# Designing a minibinder for a CheW-like domain-containing protein

Target, a CheW-like domain-containing protein from Deinococcus: MADFAAVQPRPLLLFRCGGRLLALPANLSRQVVPMGTLSPLPGSAGTLLGLAPAAGRAVPVVDLASVLGMDLGGAPSPDDLDGAASTLALITEQSGEFLALPASEVLGVLSSEQPEPTGDAPLGQPVRFGGYGEGQMLHLAALQQLVAQRLVPA

Starting binder: SIKGTKEYKELKKSLKPFVYEGIKEVNDEEKLKEGMRKSLKFLLKLMGKKFKEYKKIKKNLDLIFEVFEDIIEEYFKNN

The predicted pose of the binder on its target:
């Protein structure tokens, strides 16, 4: 008997941060807002950019370029250096906890295509997004855990 | 109280735009204060209590969130 659960069409929200092509399950994204003026957050260099006001909360904004750079261990590619400034904040929610991801562009929702894995990494699995090219599928829970381990005072 | 210090007043002035954006989204004093309290709890959880400078960081975060609540309360008192 065929397992119809093998077709797990999890709509993915596709976006860019610092030239990186990224995705996460669309149901974890709550809204996209202009980044605006961040409130300072002491001791967050290399992990958090500050706090964004969203959803009636002060939402920590992840320094995604730095965090993913540490995860992959590689030098940035020329495409990473051409990335537009992150003027948007993608507000995510999982289990009542909110994180904001900086984004330069939100490309849309991929509803029917499962990205093809091209490697392994704990914070974001390298994948190919069909016609969009190479990128990463973020592990939001792992990202939250890493942020928890790396918050450092100024 | 610390509210009279120059440091507090400057911080309050700098944080008003942040808090006002939150008020625009959630125009309810008690819900917004609860949201800020949850945010502080989450940030302290992220930091971990065994961290060497935990007490200093917590002091700074407590000050920031105290200012958030002050701004919220002031807004709803006047509106």

All structures and binding outcomes here are computed predictions, and none has been checked by experiment.

## Helix 1 and the target's strands

Q: Is Phe18Leu/Ile57Val in the binder favourable or unfavourable for binding?

A: Strongly unfavourable, by prediction. Binder Phe18, in helix 1, lies against target Ser39, Leu51, Ala52, Pro53 and Ala58, while binder Ile57, in helix 3, meets target Pro153. Both mutations shrink a hydrophobic side chain, which may loosen packing, but the variant cannot be placed reliably and neither mutation can be blamed alone. The starting design remains the baseline, the design on which the next variant is built.

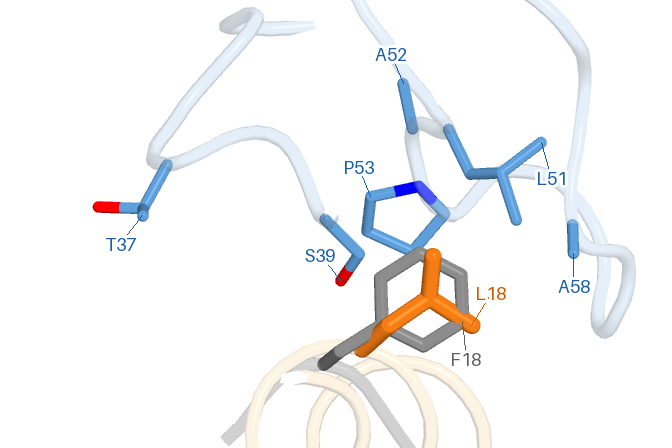
Phe18Leu near target Ser39, Leu51, Pro53 and Ala58, with the old side chain gray, the new one orange and target residues blue. In every panel, a dashed line is a polar contact in that particular model; a bond that most other predictions lack is treated as absent in the text.

Q: Does Glu25Ile/Asn60Phe bind more tightly or more loosely than the baseline?

A: Far more loosely, the prediction says. Binder Glu25, in helix 1, hydrogen-bonds to target Gln31 and the Ala55 backbone. Isoleucine's side chain cannot make those bonds and only grazes the target. In helix 3, binder Phe60 keeps the contact with target Pro42, but binder Ile64 loses it. Either loss could contribute, and both mutations are dropped.

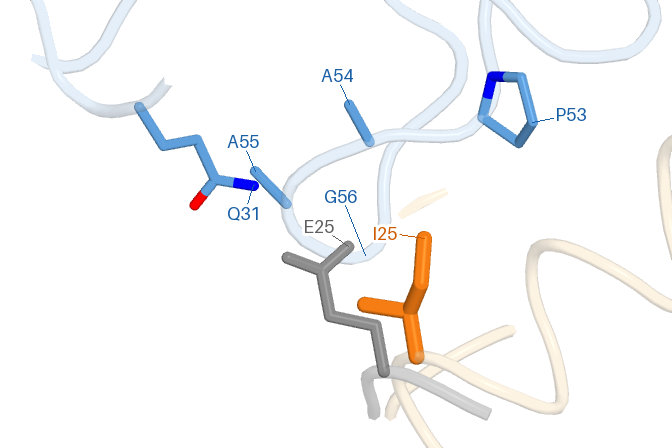
Glu25Ile beside target Gln31 and the stretch from Pro53 to Gly56.

Q: Does Leu15Phe confer improved recognition of the target?

A: No, predicted recognition worsens. Binder Leu15, in helix 1, only brushes target Ser39 and Pro40, whereas phenylalanine rests against Ser39. The closer contact does not explain the decline. The baseline stays.

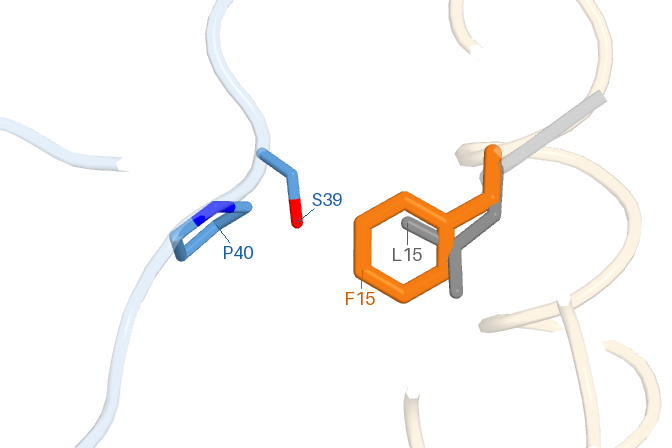
Leu15Phe next to target Ser39 and Pro40.

## The hydrophobic face across the helices

Q: What is Leu46Phe/Phe68Ile likely to do to binding?

A: It is predicted to diminish it greatly. Binder Leu46, in helix 2, sits against target Ala148, and binder Phe68, in helix 3, against target Leu51. Adding bulk at one site and removing it at the other may upset the fit, though no dependable arrangement emerges to show how. Neither mutation is kept.

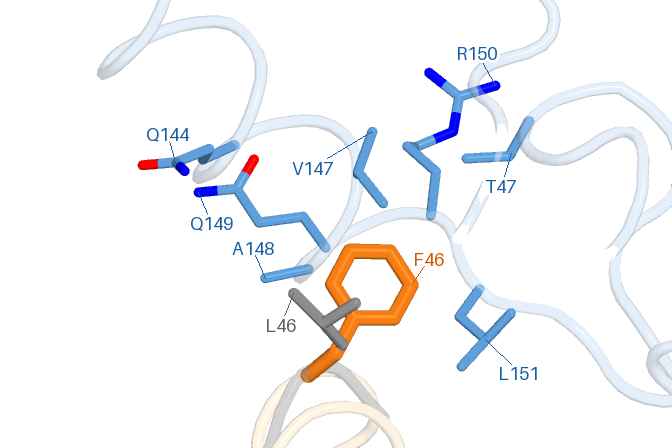
Leu46Phe overlaid on the baseline's pose, near target Gln144, Ala148 and Leu151.

Q: Is Phe18Met/Phe68Leu favourable or unfavourable?

A: Highly unfavourable in the model. Both binder phenylalanines touch target Leu51, from helices 1 and 3. The replacements remain hydrophobic, yet the binder's position becomes uncertain. Reshaping two contacts with the same patch at once may be too much for this baseline, which is retained.

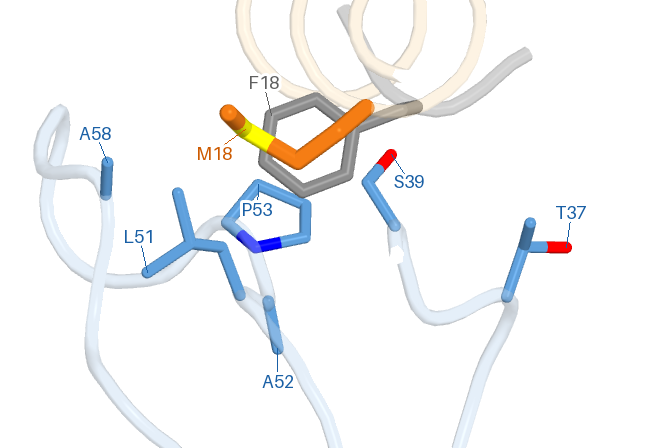
Phe18Met with target Ser39, Leu51, Ala52, Pro53 and Ala58.

Q: Would Met36Asp/Glu53Trp hold the target more tightly or more loosely than the baseline?

A: Much more loosely, as computed. Binder Met36, in helix 2, lies along target Arg57, and binder Glu53, in helix 3, touches target Pro153. Aspartate might seem to suit arginine, and tryptophan proline, but no trustworthy complex supports either pairing. Losing methionine's long nonpolar surface is one possible cause. The variant is set aside.

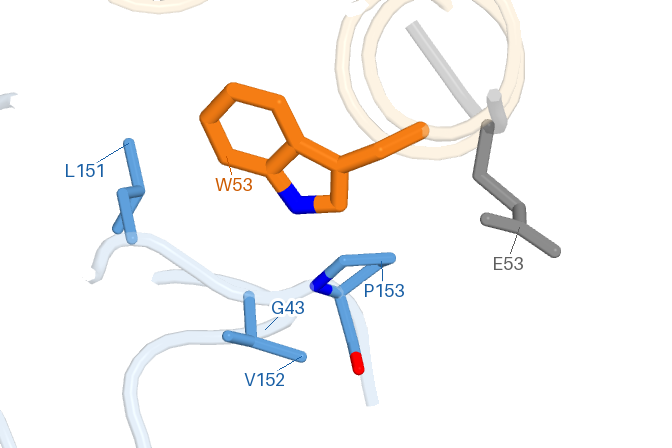
Glu53Trp superimposed on the baseline's pose, beside target Leu151, Val152 and Pro153.

Q: Does Leu43Ala improve recognition of the target?

A: No, modelled recognition worsens sharply. Binder Leu43 reaches from helix 2 into a hydrophobic cluster of target Leu41, Leu51 and Pro60. Alanine's methyl group probably leaves that space unfilled, and the binder no longer docks convincingly. Because this mutation comes alone, the loss can be assigned to it. Leu43 stays.

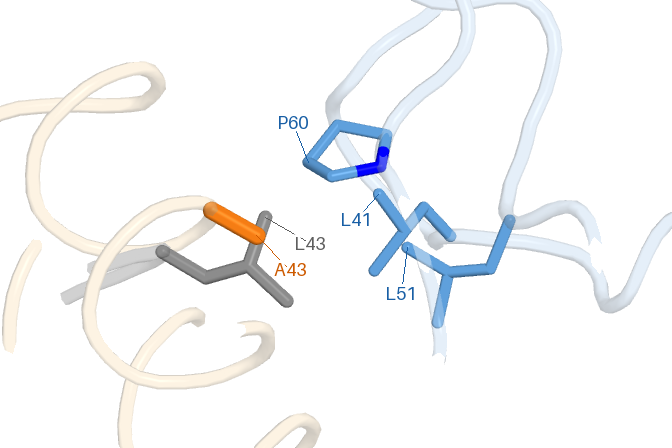
Leu43Ala facing target Leu41, Leu51 and Pro60.

Q: What effect is Met36Glu/Ile57Tyr likely to have on binding?

A: A large loss is expected. Binder Met36, the partner of target Arg57, again becomes acidic, while binder Ile57, by target Pro153, becomes a bulky aromatic. The bound geometry is unresolved. A nearby arginine seems insufficient reason to add an acid, although neither acidic mutation is tested alone. The baseline holds.

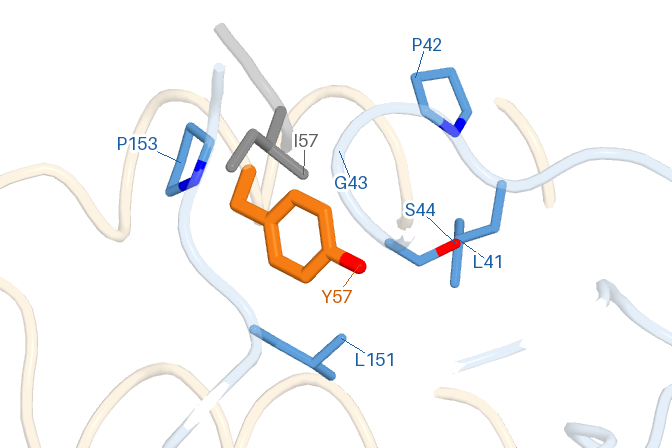
Ile57Tyr near target Leu41, Pro42, Leu151 and Pro153.

Q: Is Met47Glu/Phe68Ser favourable or unfavourable for binding?

A: The prediction is very unfavourable. Binder Met47, in helix 2, contacts target Leu151, and binder Phe68 contacts target Leu51. Leucine side chains offer no hydrogen bonds to repay a charged or polar group for shedding water. That may explain the loss, but there is no reliable structure to check it against. Both mutations are discarded.

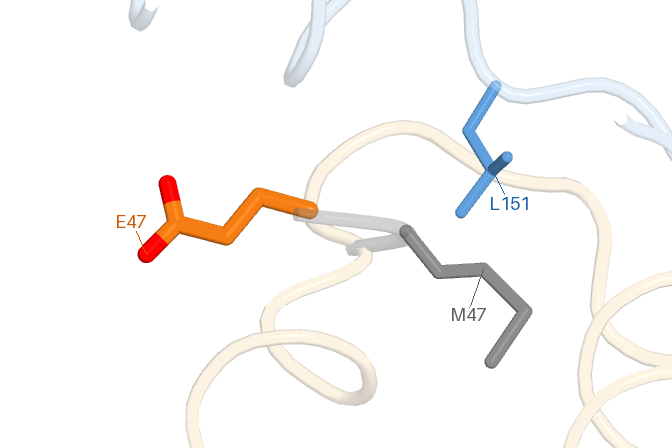
Met47Glu laid onto the baseline's pose, beside target Leu151.

Q: Does Phe18Thr/Phe51Tyr bind more tightly or more loosely than the baseline?

A: Far more loosely, according to the model. Threonine offers much less surface to the target patch around Leu51 and Pro53. Tyrosine adds a hydroxyl to binder Phe51, a loop residue lying against target Val152 and Pro153. With the docking uncertain and the mutations paired, their effects cannot be separated. Neither is carried forward.

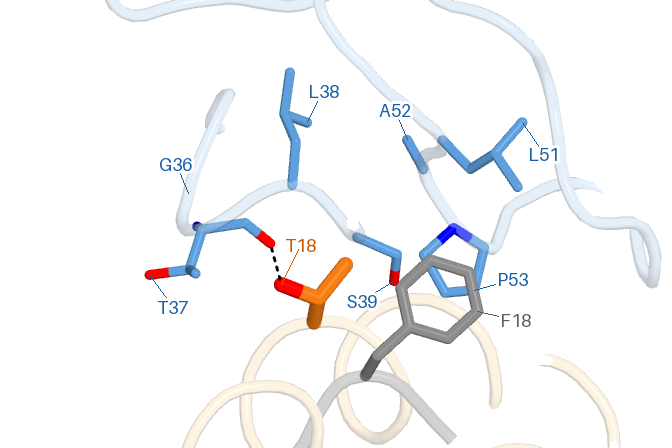
Phe18Thr with target Thr37, Ser39, Leu51 and Pro53.

Q: Does Phe51Lys/Phe68Met confer better recognition?

A: No; predicted recognition is about the same. Binder Lys51 keeps the contact with target Val152, gives up Pro153 and hydrogen-bonds to the Ala148 backbone. Binder Met68 has no lasting contact with the target, but binder Leu61 now meets target Leu41. Gains may offset losses, and neither ring appears indispensable in this combination. The baseline is unchanged.

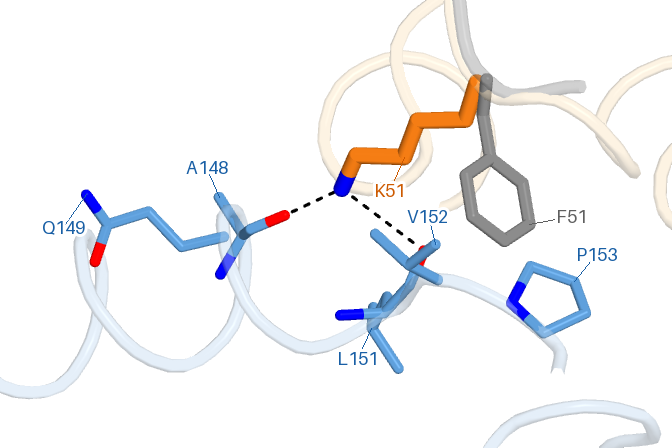
Phe51Lys near target Ala148, Val152 and Pro153.

## Around the target's Gly56 and Pro42 loops

Q: What is Phe18Asn/Leu32Tyr likely to do to binding?

A: Diminish it greatly, by prediction. Binder Tyr32, in helix 2, touches target Gly56 as leucine does. Binder Asn18 keeps target Pro53 but leaves Ser39, Leu51, Ala52 and Ala58 for Gly36 and Thr37, hydrogen-bonding to the latter's backbone. Binder Ile57 also loses target Pro153. The new bond may be poor compensation for uncovering a nonpolar patch. The variant is dropped.

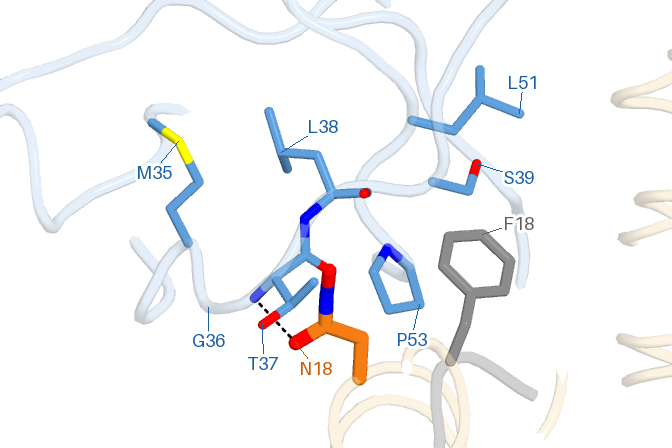
Phe18Asn among target Gly36, Thr37, Leu51 and Pro53.

Q: Is Gly35Arg favourable or unfavourable?

A: Strongly unfavourable, as modelled. Binder Gly35, in helix 2, just skirts target Gly56 and Arg57. Arginine probably crowds this close approach and brings like charges together, though the variant yields no credible bound arrangement to confirm it. Glycine stays.

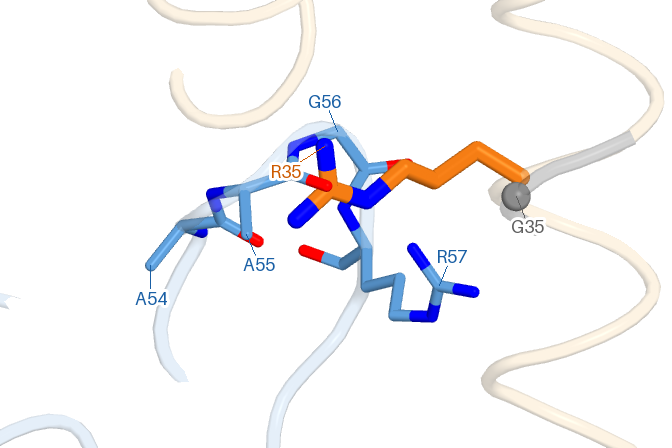
Gly35Arg overlaid on the baseline's pose, by target Ala54, Ala55, Gly56 and Arg57.

Q: Would Asn60Met bind more tightly or more loosely than the baseline?

A: More tightly, the model predicts. Binder position 60, in helix 3, touches target Pro42 both before and after. A flexible, nonpolar methionine plausibly fits the proline ring better than an amide does. The earlier phenylalanine here comes paired with Glu25Ile, so it offers no clean comparison. Asn60Met becomes the baseline.

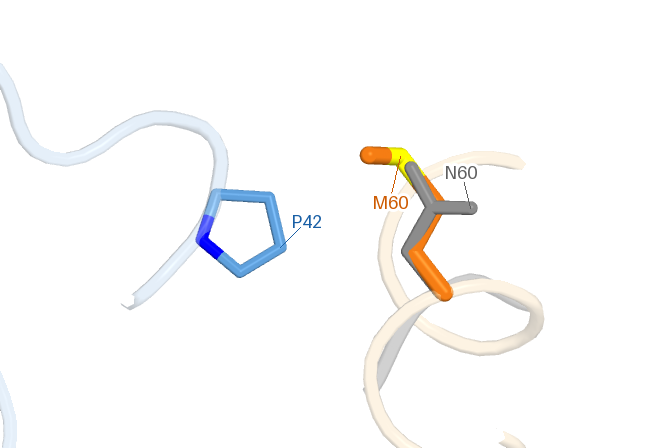
Asn60Met beside target Pro42.

Q: Does Leu15Phe/Gly22Asn improve recognition of the target?

A: Yes, predicted recognition improves. Binder Gly22, in helix 1, hardly reaches target Pro53. Asn22 nestles against target Pro53 and Gly56 and hydrogen-bonds to the backbone of Ala54, Gly56 and Arg57. Binder Phe15 again rests on target Ser39. Meanwhile, binder Leu43, Ile64 and Phe65 lose target Leu41, Pro42 and Leu51, respectively.

Since Leu15Phe alone does worse in the starting design, Asn22 is the likelier source of the gain: its amide can both donate and accept hydrogen bonds along exposed backbone. It is not tested alone, however. Both mutations join Met60 in the baseline.

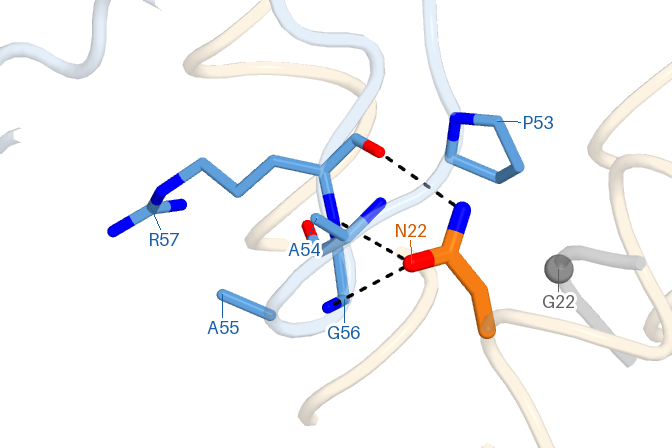
Gly22Asn with target Pro53, Ala54, Ala55, Gly56 and Arg57.

## The Leu51 patch and the target's C-terminal end

Q: What is Phe18Leu/Lys50Asn likely to do to binding?

A: It is expected to enhance it. Binder Leu18 retains the ring's partners, target Leu51, Ala52, Pro53 and Ala58, while binder loop position 50 makes no persistent target contact in either form. Binder Ser14 gains a backbone hydrogen bond to target Ser39, binder Phe15 reaches target Leu51, and binder Leu43 regains target Leu41. Binder Glu25 loses its bond to target Gln31, and binder Phe65 leaves target Ala58.

Phe18Leu also appears in the poorly performing first variant, with different neighbours and a different companion mutation. Here the smaller leucine may let Phe15 share the patch, although Lys50Asn could also contribute. Both mutations enter the baseline.

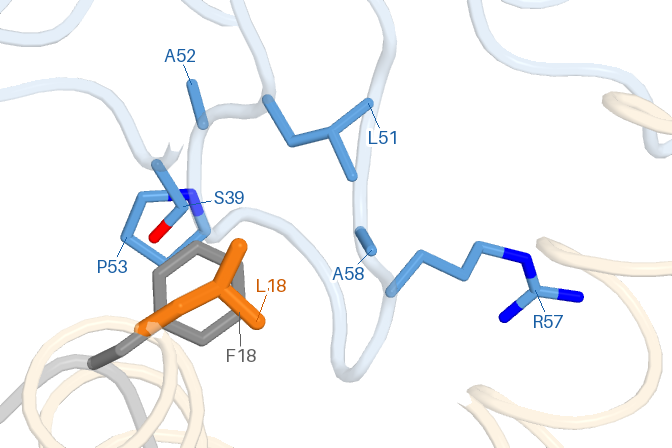
Phe18Leu beside target Leu51, Ala52, Pro53 and Ala58.

Q: Is Lys16Leu/Glu53Asn favourable or unfavourable for binding?

A: Neither; it looks neutral in the prediction. Binder position 16, in helix 1, has no sustained target contact before or after, and position 53 only skims target Pro153 either way. Binder Asn50 gains a hydrogen bond to that proline's backbone, without evident benefit. The baseline is kept.

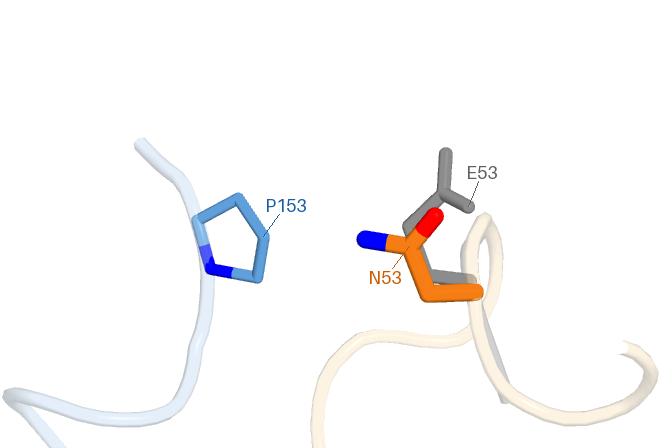
Glu53Asn near target Pro153.

## The whole interface

The best design carries Leu15Phe/Phe18Leu/Gly22Asn/Lys50Asn/Asn60Met. It is predicted to bind far better than the start, and its interface is modelled with confidence.

Final binder: SIKGTKEYKELKKSFKPLVYENIKEVNDEEKLKEGMRKSLKFLLKLMGKNFKEYKKIKKMLDLIFEVFEDIIEEYFKNN

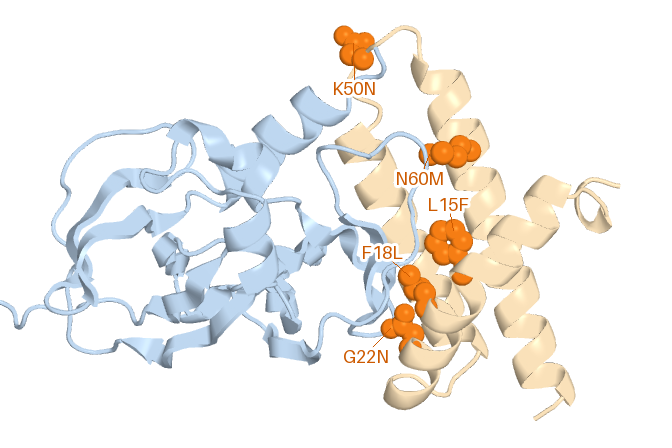
The final complex, with the target pale blue, the binder pale orange and side chains that differ from the start as orange spheres.

The predictions favour nonpolar cover for the target's Leu51 patch and its surroundings. Binder Leu43 has the clearest support, since shortening it to alanine is very costly. Binder position 18 suits phenylalanine in the starting context and leucine in the final one, alongside Phe15. Methionine is preferred to asparagine at binder position 60, against target Pro42, and binder Met36, Phe42 and Met47 supply further packing.

They also favour polar side chains that reach the target's backbone from Ala54 to Ala58, as binder Asn22, Glu25 and Ser39 do. Binder Lys45 keeps a salt bridge to target Glu97, though no variant tests its value.

The predictions argue against arginine at binder position 35, beside target Arg57. More tentatively, because the evidence comes from paired mutations, they discourage small polar residues at binder position 18, acids at 36 or 47, and a nonpolar replacement for Glu25.